Shaping an antibody Fv against a bacterial DUF4242 protein

A lysine projects from a helix of a bacterial DUF4242 domain-containing protein, with small alanines around it and aspartates toward either end. This helix, a second charged helix and the neighbouring loops form the site addressed here by an antibody Fv. Every structure and binding outcome described below is predicted by computation, not measured.

The target sequence is: MPTFIIERDVPGADKLSQDDLCALSAKSNAVVADLGVPYTWITSYVAGDKLYCVHEAPSADVIREHAERGGFPANRITEVAAVIGPSTASQGRGK

The starting design is: VH: EVQLVESGGGLVQPGGSLRLSCAASGFTSSVSEMHWVRQAPGKGLEWVAYIYVVFGRISYADSVKGRFTISADTSKNTAYLQMNSLRAEDTAVYYCAREYLSPSDYVPLGFAYWGQGTLVTVSS VL: DIQMTQSPSSLSASVGDRVTITCRASQSVYISFAWYQQKPGKAPKLLIYSASTLQSGVPSRFSGSRSGTDFTLTISSLQPEDFATYYCQQILSIRYITFGQGTKVEIK

Predicted structure:
């Protein structure tokens, strides 16, 4: 199932209270439960004036449906091509 | 302990204006989402307007677009409905309503909290 | 625009009766759907959300089900406090919500 990065423009995102973050997280969980298709919210990063969310979903259209149901912005949706980290250096040296 | 209280209703002539307030108390966070729902005498429920302050999201029912304005003052824990160009068909009890919020549970996809309502009568 | 067609518009029943109220959505809302009870002079009370999940404090005699775009509220054994008006609601898009027209449950 594809993984997507969703960028959400939220002016003052890095100043949201813990209560605000808890409330939007509970809302996202409720929407995920009600979508009726496979969907996984992996993680979200709150940084500056943005949220950077990482979801697994069947398509970008489902990502937009999640956003529409929850009242969330979905300014840019990008499918993840690859995930790399420190251990990736050891996995494919002859490339 | 948790309460929503509407105010600002009353009698107004067609073409007039009213501002409704919905004060929230007993919540641990400021008002971030709020709905307005109305019910004409002897009639059913009609959703009117929605605000989500954090994301700047606002929407209206077609029947009130261009005449009603929803807003919120998070410092006063209060949402507002400014109603302009009022018509006889706007006569109703106006409720504010909100989804259940719990840090440890899913938010229900339904209105778990309602105010008592405030009556707006639009009549000559 | 999603139309919610509720039936019947009213019914008469006796205490102990099994009561069934239906609501049809004009297009799929999956389980983004709720039921409310309203007594005269009171605000609506949430009974069921997500089509079939009972709200906290709601008696187990209430149940909800879905078959496609058809939703059903069932009261297994009607009690005196259940004489009220019942509304269905779709919430597929949080920024556009519609209610059914209501079903009044009266004493026979």
């Amino acid at each position: 199932m594809p993984t997507f990065i969703i960028e959400r423009d939220v002016p003052g995102a890095d100043k949201l209270s813990q209560d605000d973050l808890c409330a939007l997280s509970a809302k996202s969980n409720a929407v995920v439960a009600d979508l009726g298709v496979p969907y996984t919210w992996i993680t979200s990063y709150v940084a500056g004036d943005k949220l950077y969310c990482v979801h697994e979903a069947p398509s970008a259209d489902v990502i937009r449906e999640h956003a529409e149901r929850g009242g969330f912005p979905a300014n840019r949706i990008t499918e993840v091509a690859a995930v790399i980290g420190p251990s990736t250096a050891s996995q494919g040296r002859g490339k | 302990e948790v309460q929503l209280v509407e105010s600002g209703g009353g009698l107004v002539q067609p073409g007039g204006s009213l501002r409704l307030s919905c004060a929230a108390s007993g919540f641990t966070s400021s008002v971030s989402e709020m709905h307005w729902v109305r019910q004409a005498p002897g009639k059913g429920l009609e959703w009117v307007a929605y605000i989500y302050v954090v994301f700047g999201r606002i929407s209206y029912a077609d029947s009130v677009k261009g005449r009603f304005t929803i807003s919120a003052d998070t410092s006063k824990n209060t949402a507002y409905l400014q109603m302009n160009s009022l018509r006889a068909e706007d006569t109703a009890v106006y409720y504010c309503a909100r989804e259940y919020l719990s840090p440890s549970d899913y938010v229900p996809l339904g209105f778990a909290y309602w105010g008592q309502g405030t009556l707006v009568t639009v009549s000559s | 625009d999603i139309q919610m067609t509720q039936s019947p518009s009213s019914l008469s029943a006796s205490v102990g009766d099994r009561v069934t109220i239906t609501c049809r959505a004009s297009q799929s809302v999956y389980i983004s759907f709720a039921w409310y009870q309203q007594k005269p002079g009171k605000a609506p009370k949430l009974l069921i959300y997500s089509a079939s999940t009972l709200q906290s404090g709601v008696p187990s005699r209430f149940s909800g089900s879905r078959s496609g775009t058809d939703f059903t509220l069932t009261i297994s054994s009607l009690q005196p406090e259940d004489f009220a008006t019942y509304y269905c609601q779709q919430i597929l898009s949080i920024r556009y919500i519609t209610f059914g027209q209501g079903t009044k449950v009266e004493i026979k």

Numbering runs sequentially along each chain and follows no antibody scheme. Antibody residues are always labelled heavy or light, and all others belong to the target.

In the starting model the lysine, Lys27, forms salt bridges with heavy Glu33 and heavy Glu99. Heavy Phe55 rests against a nonpolar patch of Val10, Phe72 and Pro73, while CDR-H3 lies along the lysine's helix. The light chain makes polar contacts with Asp34, Glu68 and Arg69. Each candidate is built from and compared with the current lead, initially this design.

The first candidate combines heavy Y52F, heavy D105I and light I91R, and the modelled interaction gets much stronger. Without its hydroxyl, the ring at heavy 52 keeps Gly71 and also meets the nonpolar Leu24. Light Arg91, despite lying near the positive Lys27, hydrogen-bonds to the Arg69 backbone, where isoleucine had no lasting contact. Heavy 105 only grazes Ala26 in either form, and CDR-H1 gains contacts with Asp20 and Leu24. No edit can be credited alone, and all three are carried forward.

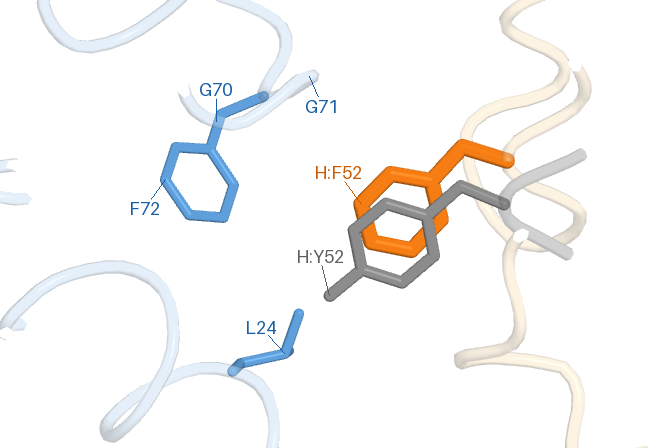
Heavy Y52F beside Leu24, Gly70, Gly71 and Phe72, with the old side chain gray, the new one orange and target residues blue. Dashes in these pictures mark polar contacts in a single prediction; the text counts only contacts that most of the models share.

Heavy R57Q with heavy Y106S is predicted to boost binding. In CDR-H2, heavy Arg57 had bridged to Glu68 and bonded to the Phe72 backbone, whereas glutamine simply lies against Gly71. Heavy Phe55 now reaches Gly71 too, and heavy Tyr100 meets Ala23, so improved packing may outweigh the lost salt bridge. Heavy 106 has no stable contact before or after. This candidate becomes the current lead.

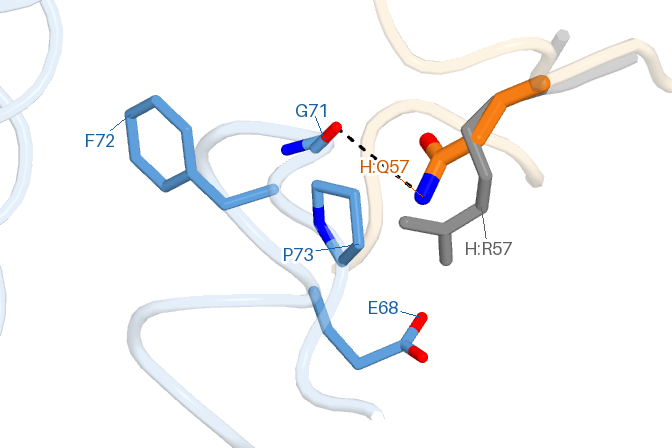
Heavy R57Q near Glu68, Gly71, Phe72 and Pro73.

With heavy V107S and light I31N, predicted binding is about the same. Heavy 107 trades packing against Ala26 and Lys27 for a backbone hydrogen bond with Ala26. Light 31 nearly lets go of Asp34, but light Ser32 gains a bond to it. The exchanges may cancel, and the current lead stays.

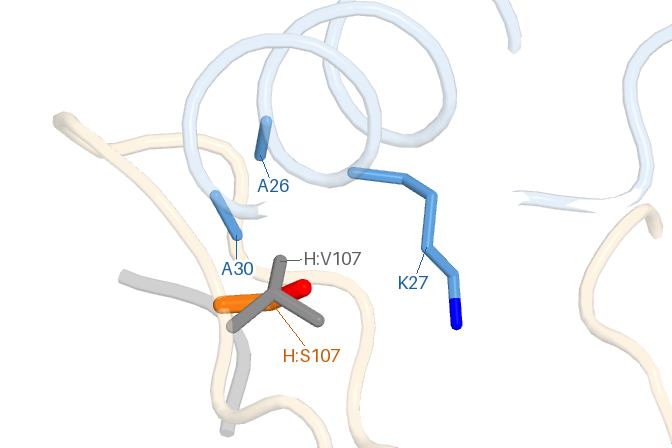
Heavy V107S beside Ala26, Lys27 and Ala30.

Heavy L101Y and heavy P103G leave the modelled interaction essentially unchanged. Neither leucine nor tyrosine at heavy 101 engages the target here, and glycine gives up the proline's contact with Asp19, which suggests that this CDR-H3 contact matters little. Neither edit is kept.

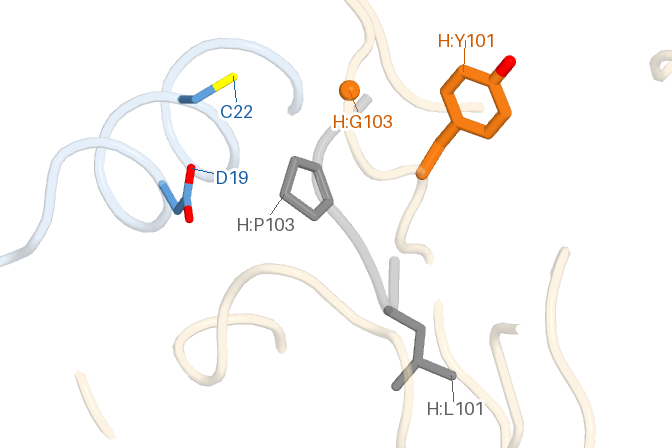
Heavy P103G and heavy L101Y with Asp19 and Cys22.

The next candidate carries heavy F27V, heavy E99D and light I31V, and predicted binding holds level. Heavy 27 remains out of contact, and valine at light 31 still covers Asp34. Aspartate at heavy 99, one methylene shorter than glutamate, loses the Lys27 salt bridge. That bridge may be dispensable while heavy Glu33 is present. The current lead stands.

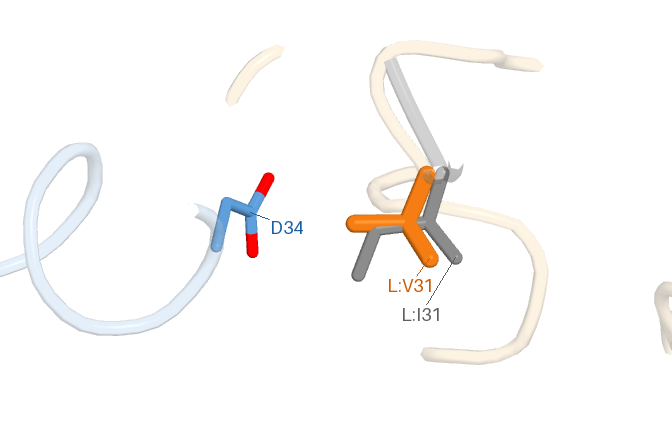
Light I31V against Asp34.

Heavy F27W, heavy V31I and light S32R are predicted to diminish binding sharply. No reliable bound arrangement emerges, so only the old contacts offer clues. Heavy Val31 had fitted against Asp20 and Leu24, and light Ser32 had bonded to Arg69. A long, positive side chain beside Arg69 could crowd and repel it, though the added bulk in CDR-H1 may also be responsible.

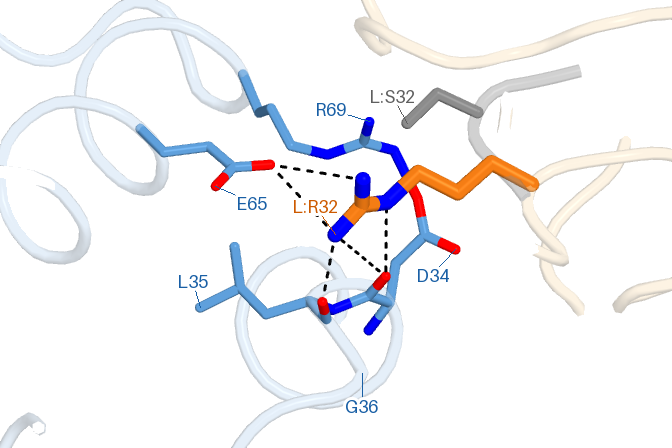
Light S32R among Asp34, Leu35, Gly36, Glu65 and Arg69.

With heavy E99Y, light L92Q and light R95S, the modelled interaction gets much weaker. Heavy Tyr99 touches Lys27 but cannot pair with its charge, and light Ser95 loses the arginine's salt bridge to Glu68. Light 92 gains a backbone hydrogen bond to Arg69, while both CDR-H2 phenylalanines leave Gly71. Removing charge pairs on both helices at once is a plausible cause.

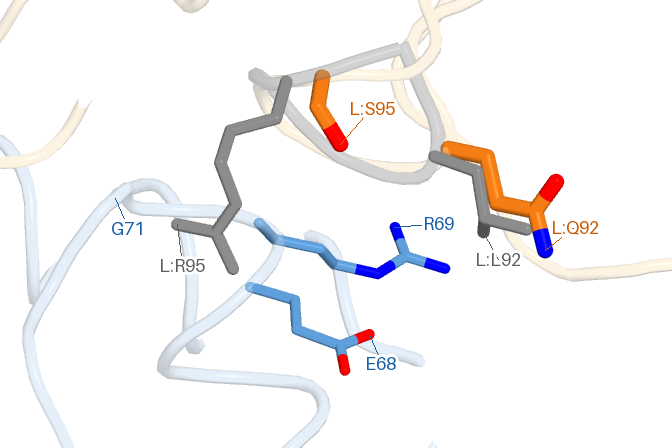
Light L92Q and light R95S near Glu68, Arg69 and Gly71.

Heavy Y100R, heavy I105Y and light S50R bring a large fall in predicted binding. Heavy 100 loses Ala23, while the larger heavy Tyr105 reaches Asn29. In CDR-L2, light Ser50 had hydrogen-bonded to Asp34, but arginine merely leans on it, without a salt bridge. An opposite charge probably helps only where there is room to aim it.

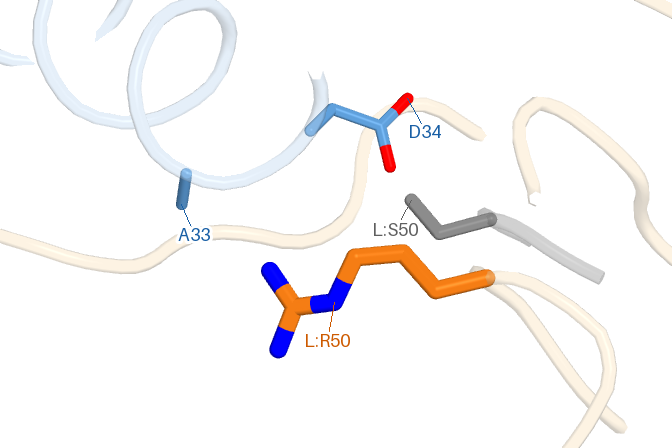
Light S50R beside Ala33 and Asp34.

Heavy F52Y, heavy P103A and light I94W weaken the modelled interaction. Restoring the hydroxyl at heavy 52 coincides with losing Leu24, consistent with a preference for a plain ring. Heavy 103 shifts from Asp19 to Cys22. Light Trp94 lies against Glu68 and Gly71, but gives up the isoleucine's backbone bond with Glu68 and its packing against Arg69, perhaps because its bulk displaces CDR-L3.

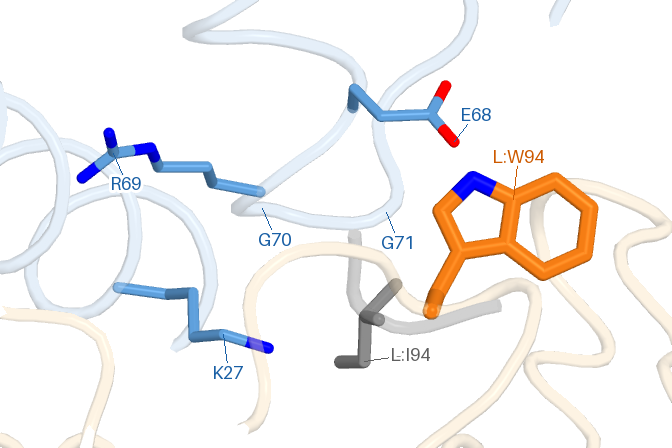
Light I94W with Lys27 and the stretch from Glu68 to Gly71.

Together, heavy E33I, heavy I105M and light Y30D are predicted to diminish binding. Isoleucine at heavy 33 removes a salt bridge to Lys27, and heavy 105 loses its marginal touch on Ala26. Light Asp30 pairs with Arg69 but abandons Leu35 and Gly36, which the tyrosine covered. The new charge pair apparently does not repay these losses.

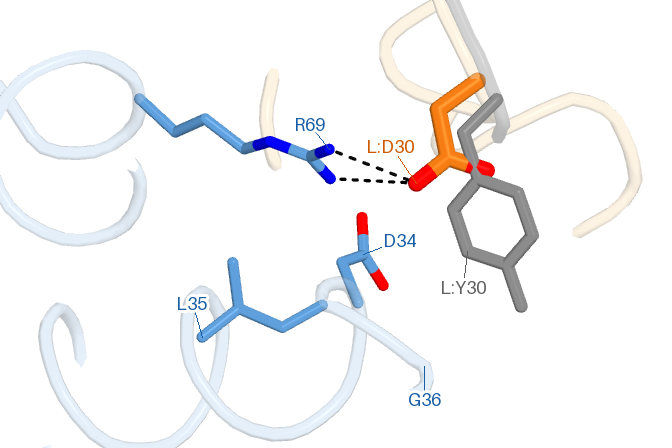
Light Y30D near Asp34, Leu35, Gly36 and Arg69.

Another candidate has heavy E33T, heavy F55W and heavy Y100W, and its modelled interaction is far weaker, with no dependable placement on the target. Heavy Phe55 had nestled among Val10, Leu24, Gly71, Phe72 and Pro73, where tryptophan may be too large. The edits also replace side chains that met Lys27 and Ala23, so the cause remains uncertain.

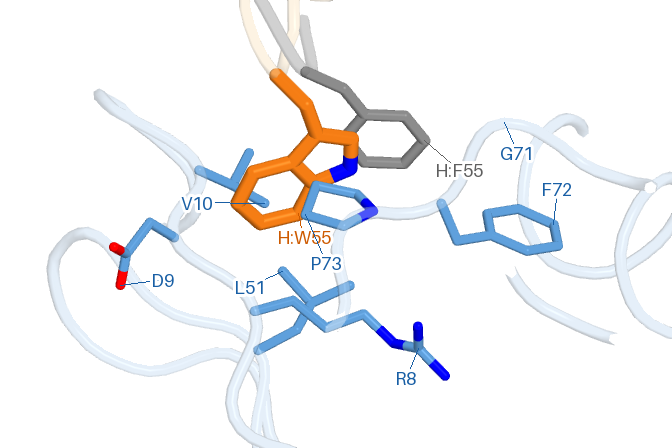
Heavy F55W laid onto the current lead's pose, near Val10, Leu51, Phe72 and Pro73.

Under heavy S29F, heavy F55S and light L92I, predicted binding drops steeply, and the complex cannot be modelled with confidence. Serine at heavy 55 would leave the nonpolar patch largely uncovered, and phenylalanine at heavy 29 cannot reproduce the serine's hydrogen bond to Asp20. Light Leu92 had only brushed Glu68 and Arg69, making its replacement a less likely cause.

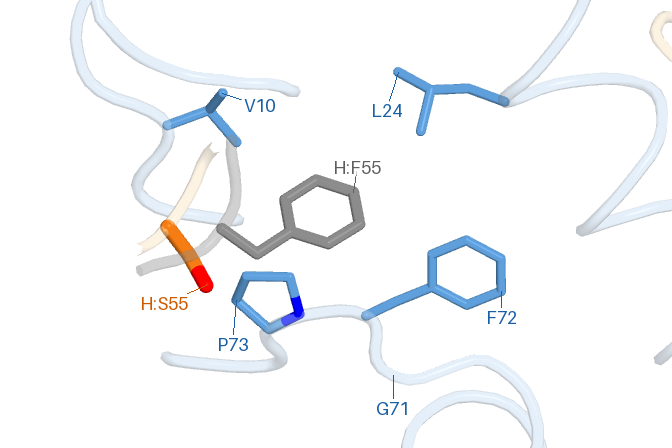
Heavy F55S laid onto the current lead's pose, with Val10, Leu24, Gly71, Phe72 and Pro73.

Heavy S29F, heavy Q57R and light R91Q make the modelled interaction weaker. Heavy 29 loses its bond to Asp20, and light 91 its bond to the Arg69 backbone. Heavy Arg57 recovers Glu68 and the Phe72 backbone, while heavy Phe55 slips off Gly71. As before, a salt bridge from heavy 57 seems to offer little net benefit.

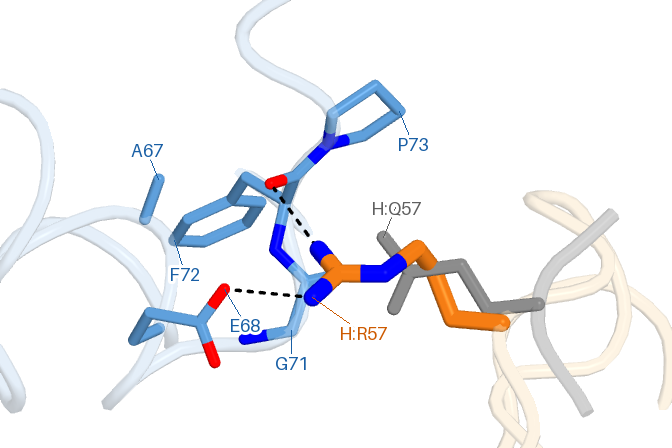
Heavy Q57R near Ala67, Glu68, Gly71, Phe72 and Pro73.

With heavy L101Y, light L92R and light S93D, the modelled interaction gets stronger. Light Arg92 reaches past the leucine's marginal contacts to lie against Glu65 and pair with Glu68, despite the nearby Arg69. Light Asp93 replaces a hydrogen bond to Glu68 with packing that brings like charges close. Heavy Tyr101, unlike the leucine, covers Ala23 and Lys27 and hydrogen-bonds to the lysine. The same tyrosine made no contact alongside heavy P103G, so its role seems to depend on context. All three edits enter the current lead.

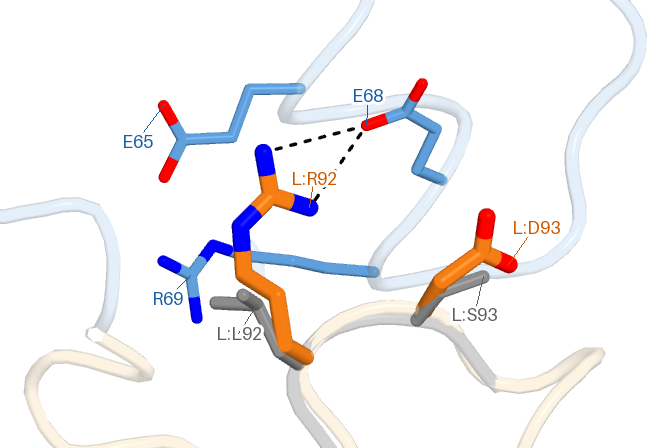
Light L92R and light S93D beside Glu65, Glu68 and Arg69.

Heavy S102G and light V29A are predicted to diminish binding. The original residues only skimmed Ala26 and Arg69 respectively, so losing those contacts explains little. However, heavy Phe52 also leaves Leu24, and light Tyr30 leaves Asp34 and Leu35. The replaced side chains may help hold their loops in shape.

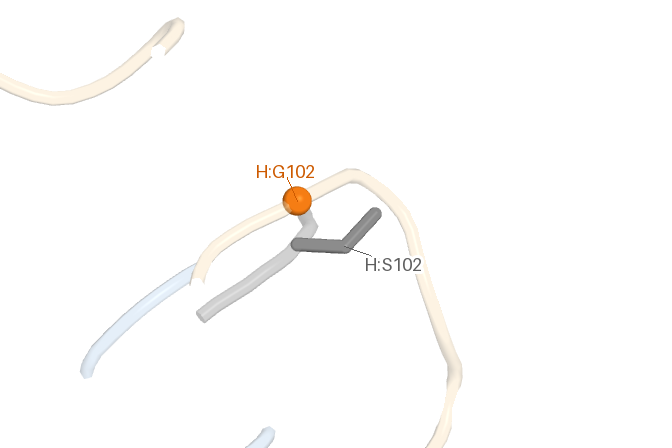
Heavy S102G, with no target residue close enough to be drawn.

Pairing heavy S104R with light D93S weakens the modelled interaction. Heavy 104 stays out of contact in both forms. Serine at light 93 removes an apparent repulsion with Glu68, yet light Arg92 loses its salt bridge to that glutamate and light Arg95 takes over. Light Asp93 may therefore help position its neighbour, although an effect of the new heavy-chain charge cannot be excluded.

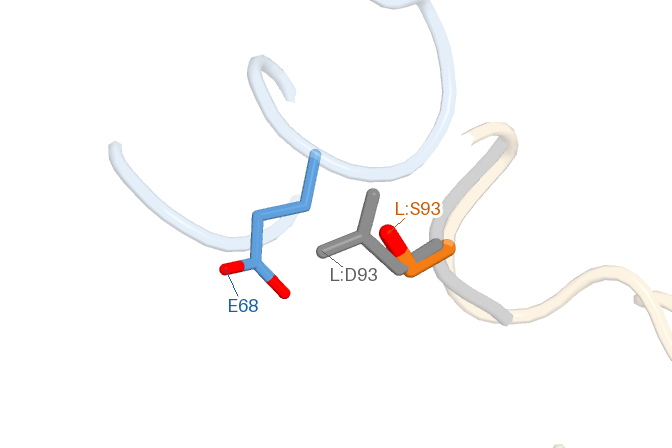
Light D93S beside Glu68.

Light R91E, light R92N and light D93M greatly diminish predicted binding and leave no trustworthy model of the complex. This CDR-L3 stretch had faced Lys27, Glu65, Glu68 and Arg69. Although glutamate might seem a better neighbour for Lys27, the edits remove the partner of Glu68 and make the loop more negative beside acidic residues, which may explain the result.

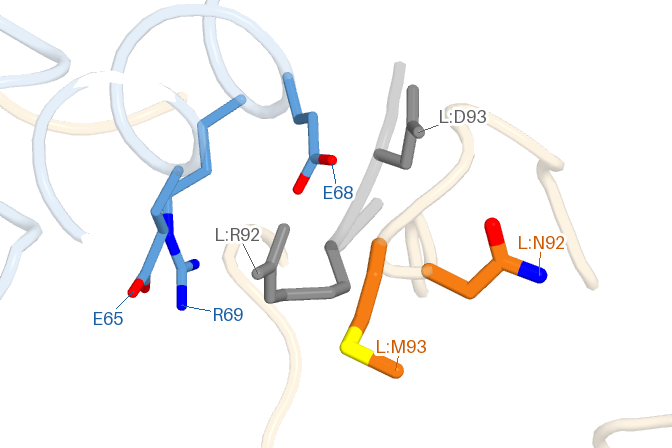
Light D93M and light R92N laid onto the current lead's pose, near Glu65, Glu68 and Arg69.

With light S52T and light R92L, the modelled interaction gets much weaker, and the Fv finds no convincing position. Light Ser52 had no lasting contact, so the likelier cause is losing the arginine's hold on Glu65 and Glu68. Leucine was tolerated earlier beside light Ser93, but here it may leave light Asp93 facing Glu68 with its charge unbalanced.

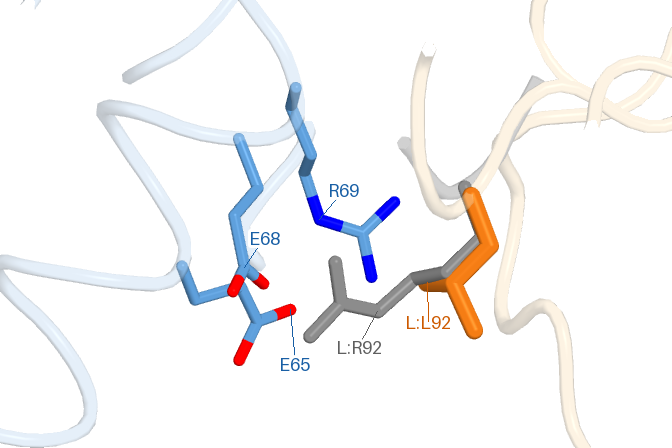
Light R92L laid onto the current lead's pose, near Glu65, Glu68 and Arg69.

The best design overall carries heavy Y52F, R57Q, L101Y, D105I and Y106S with light I91R, L92R and S93D. It is predicted to bind far better than the start, and its interface is modelled with confidence.

Its sequence is: VH: EVQLVESGGGLVQPGGSLRLSCAASGFTSSVSEMHWVRQAPGKGLEWVAYIFVVFGQISYADSVKGRFTISADTSKNTAYLQMNSLRAEDTAVYYCAREYYSPSISVPLGFAYWGQGTLVTVSS VL: DIQMTQSPSSLSASVGDRVTITCRASQSVYISFAWYQQKPGKAPKLLIYSASTLQSGVPSRFSGSRSGTDFTLTISSLQPEDFATYYCQQRRDIRYITFGQGTKVEIK

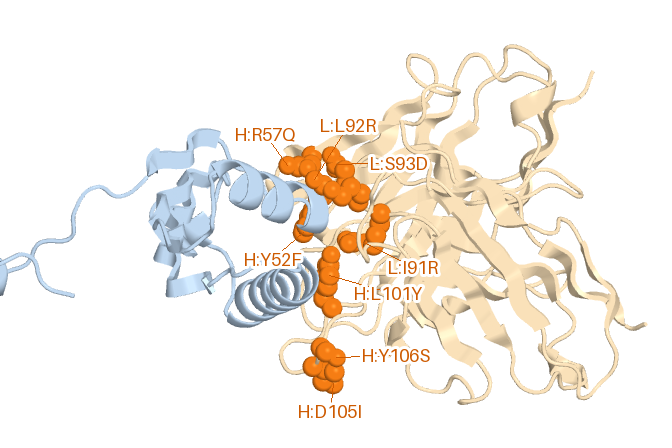
The whole final complex, with the target pale blue, the Fv pale orange and side chains that differ from the start as orange spheres.

Against this target, the predictions favor plain aromatic rings on the nonpolar patch: heavy Phe52 against Leu24 and Gly71, and heavy Phe55 against Val10, Leu24, Phe72 and Pro73. Around Lys27 they favor acidic and hydrogen-bonding partners, heavy Glu99 and heavy Tyr101 in the final model, with nonpolar heavy Val107 and heavy Leu109 along the helix. Small serines at heavy 29, light 32 and light 50 suit Asp20, Arg69 and Asp34 respectively. Facing Glu68, the favored arrangement is light Arg92 flanked by light Arg91 and light Asp93.

Because the edits came in groups, the cautions are inferences. The predictions argue against resizing heavy Phe55, putting bulky residues in place of those serines, removing the negative charge at heavy 33 or heavy 99, trimming side chains that may support the loops, and separating light Arg92 from light Asp93.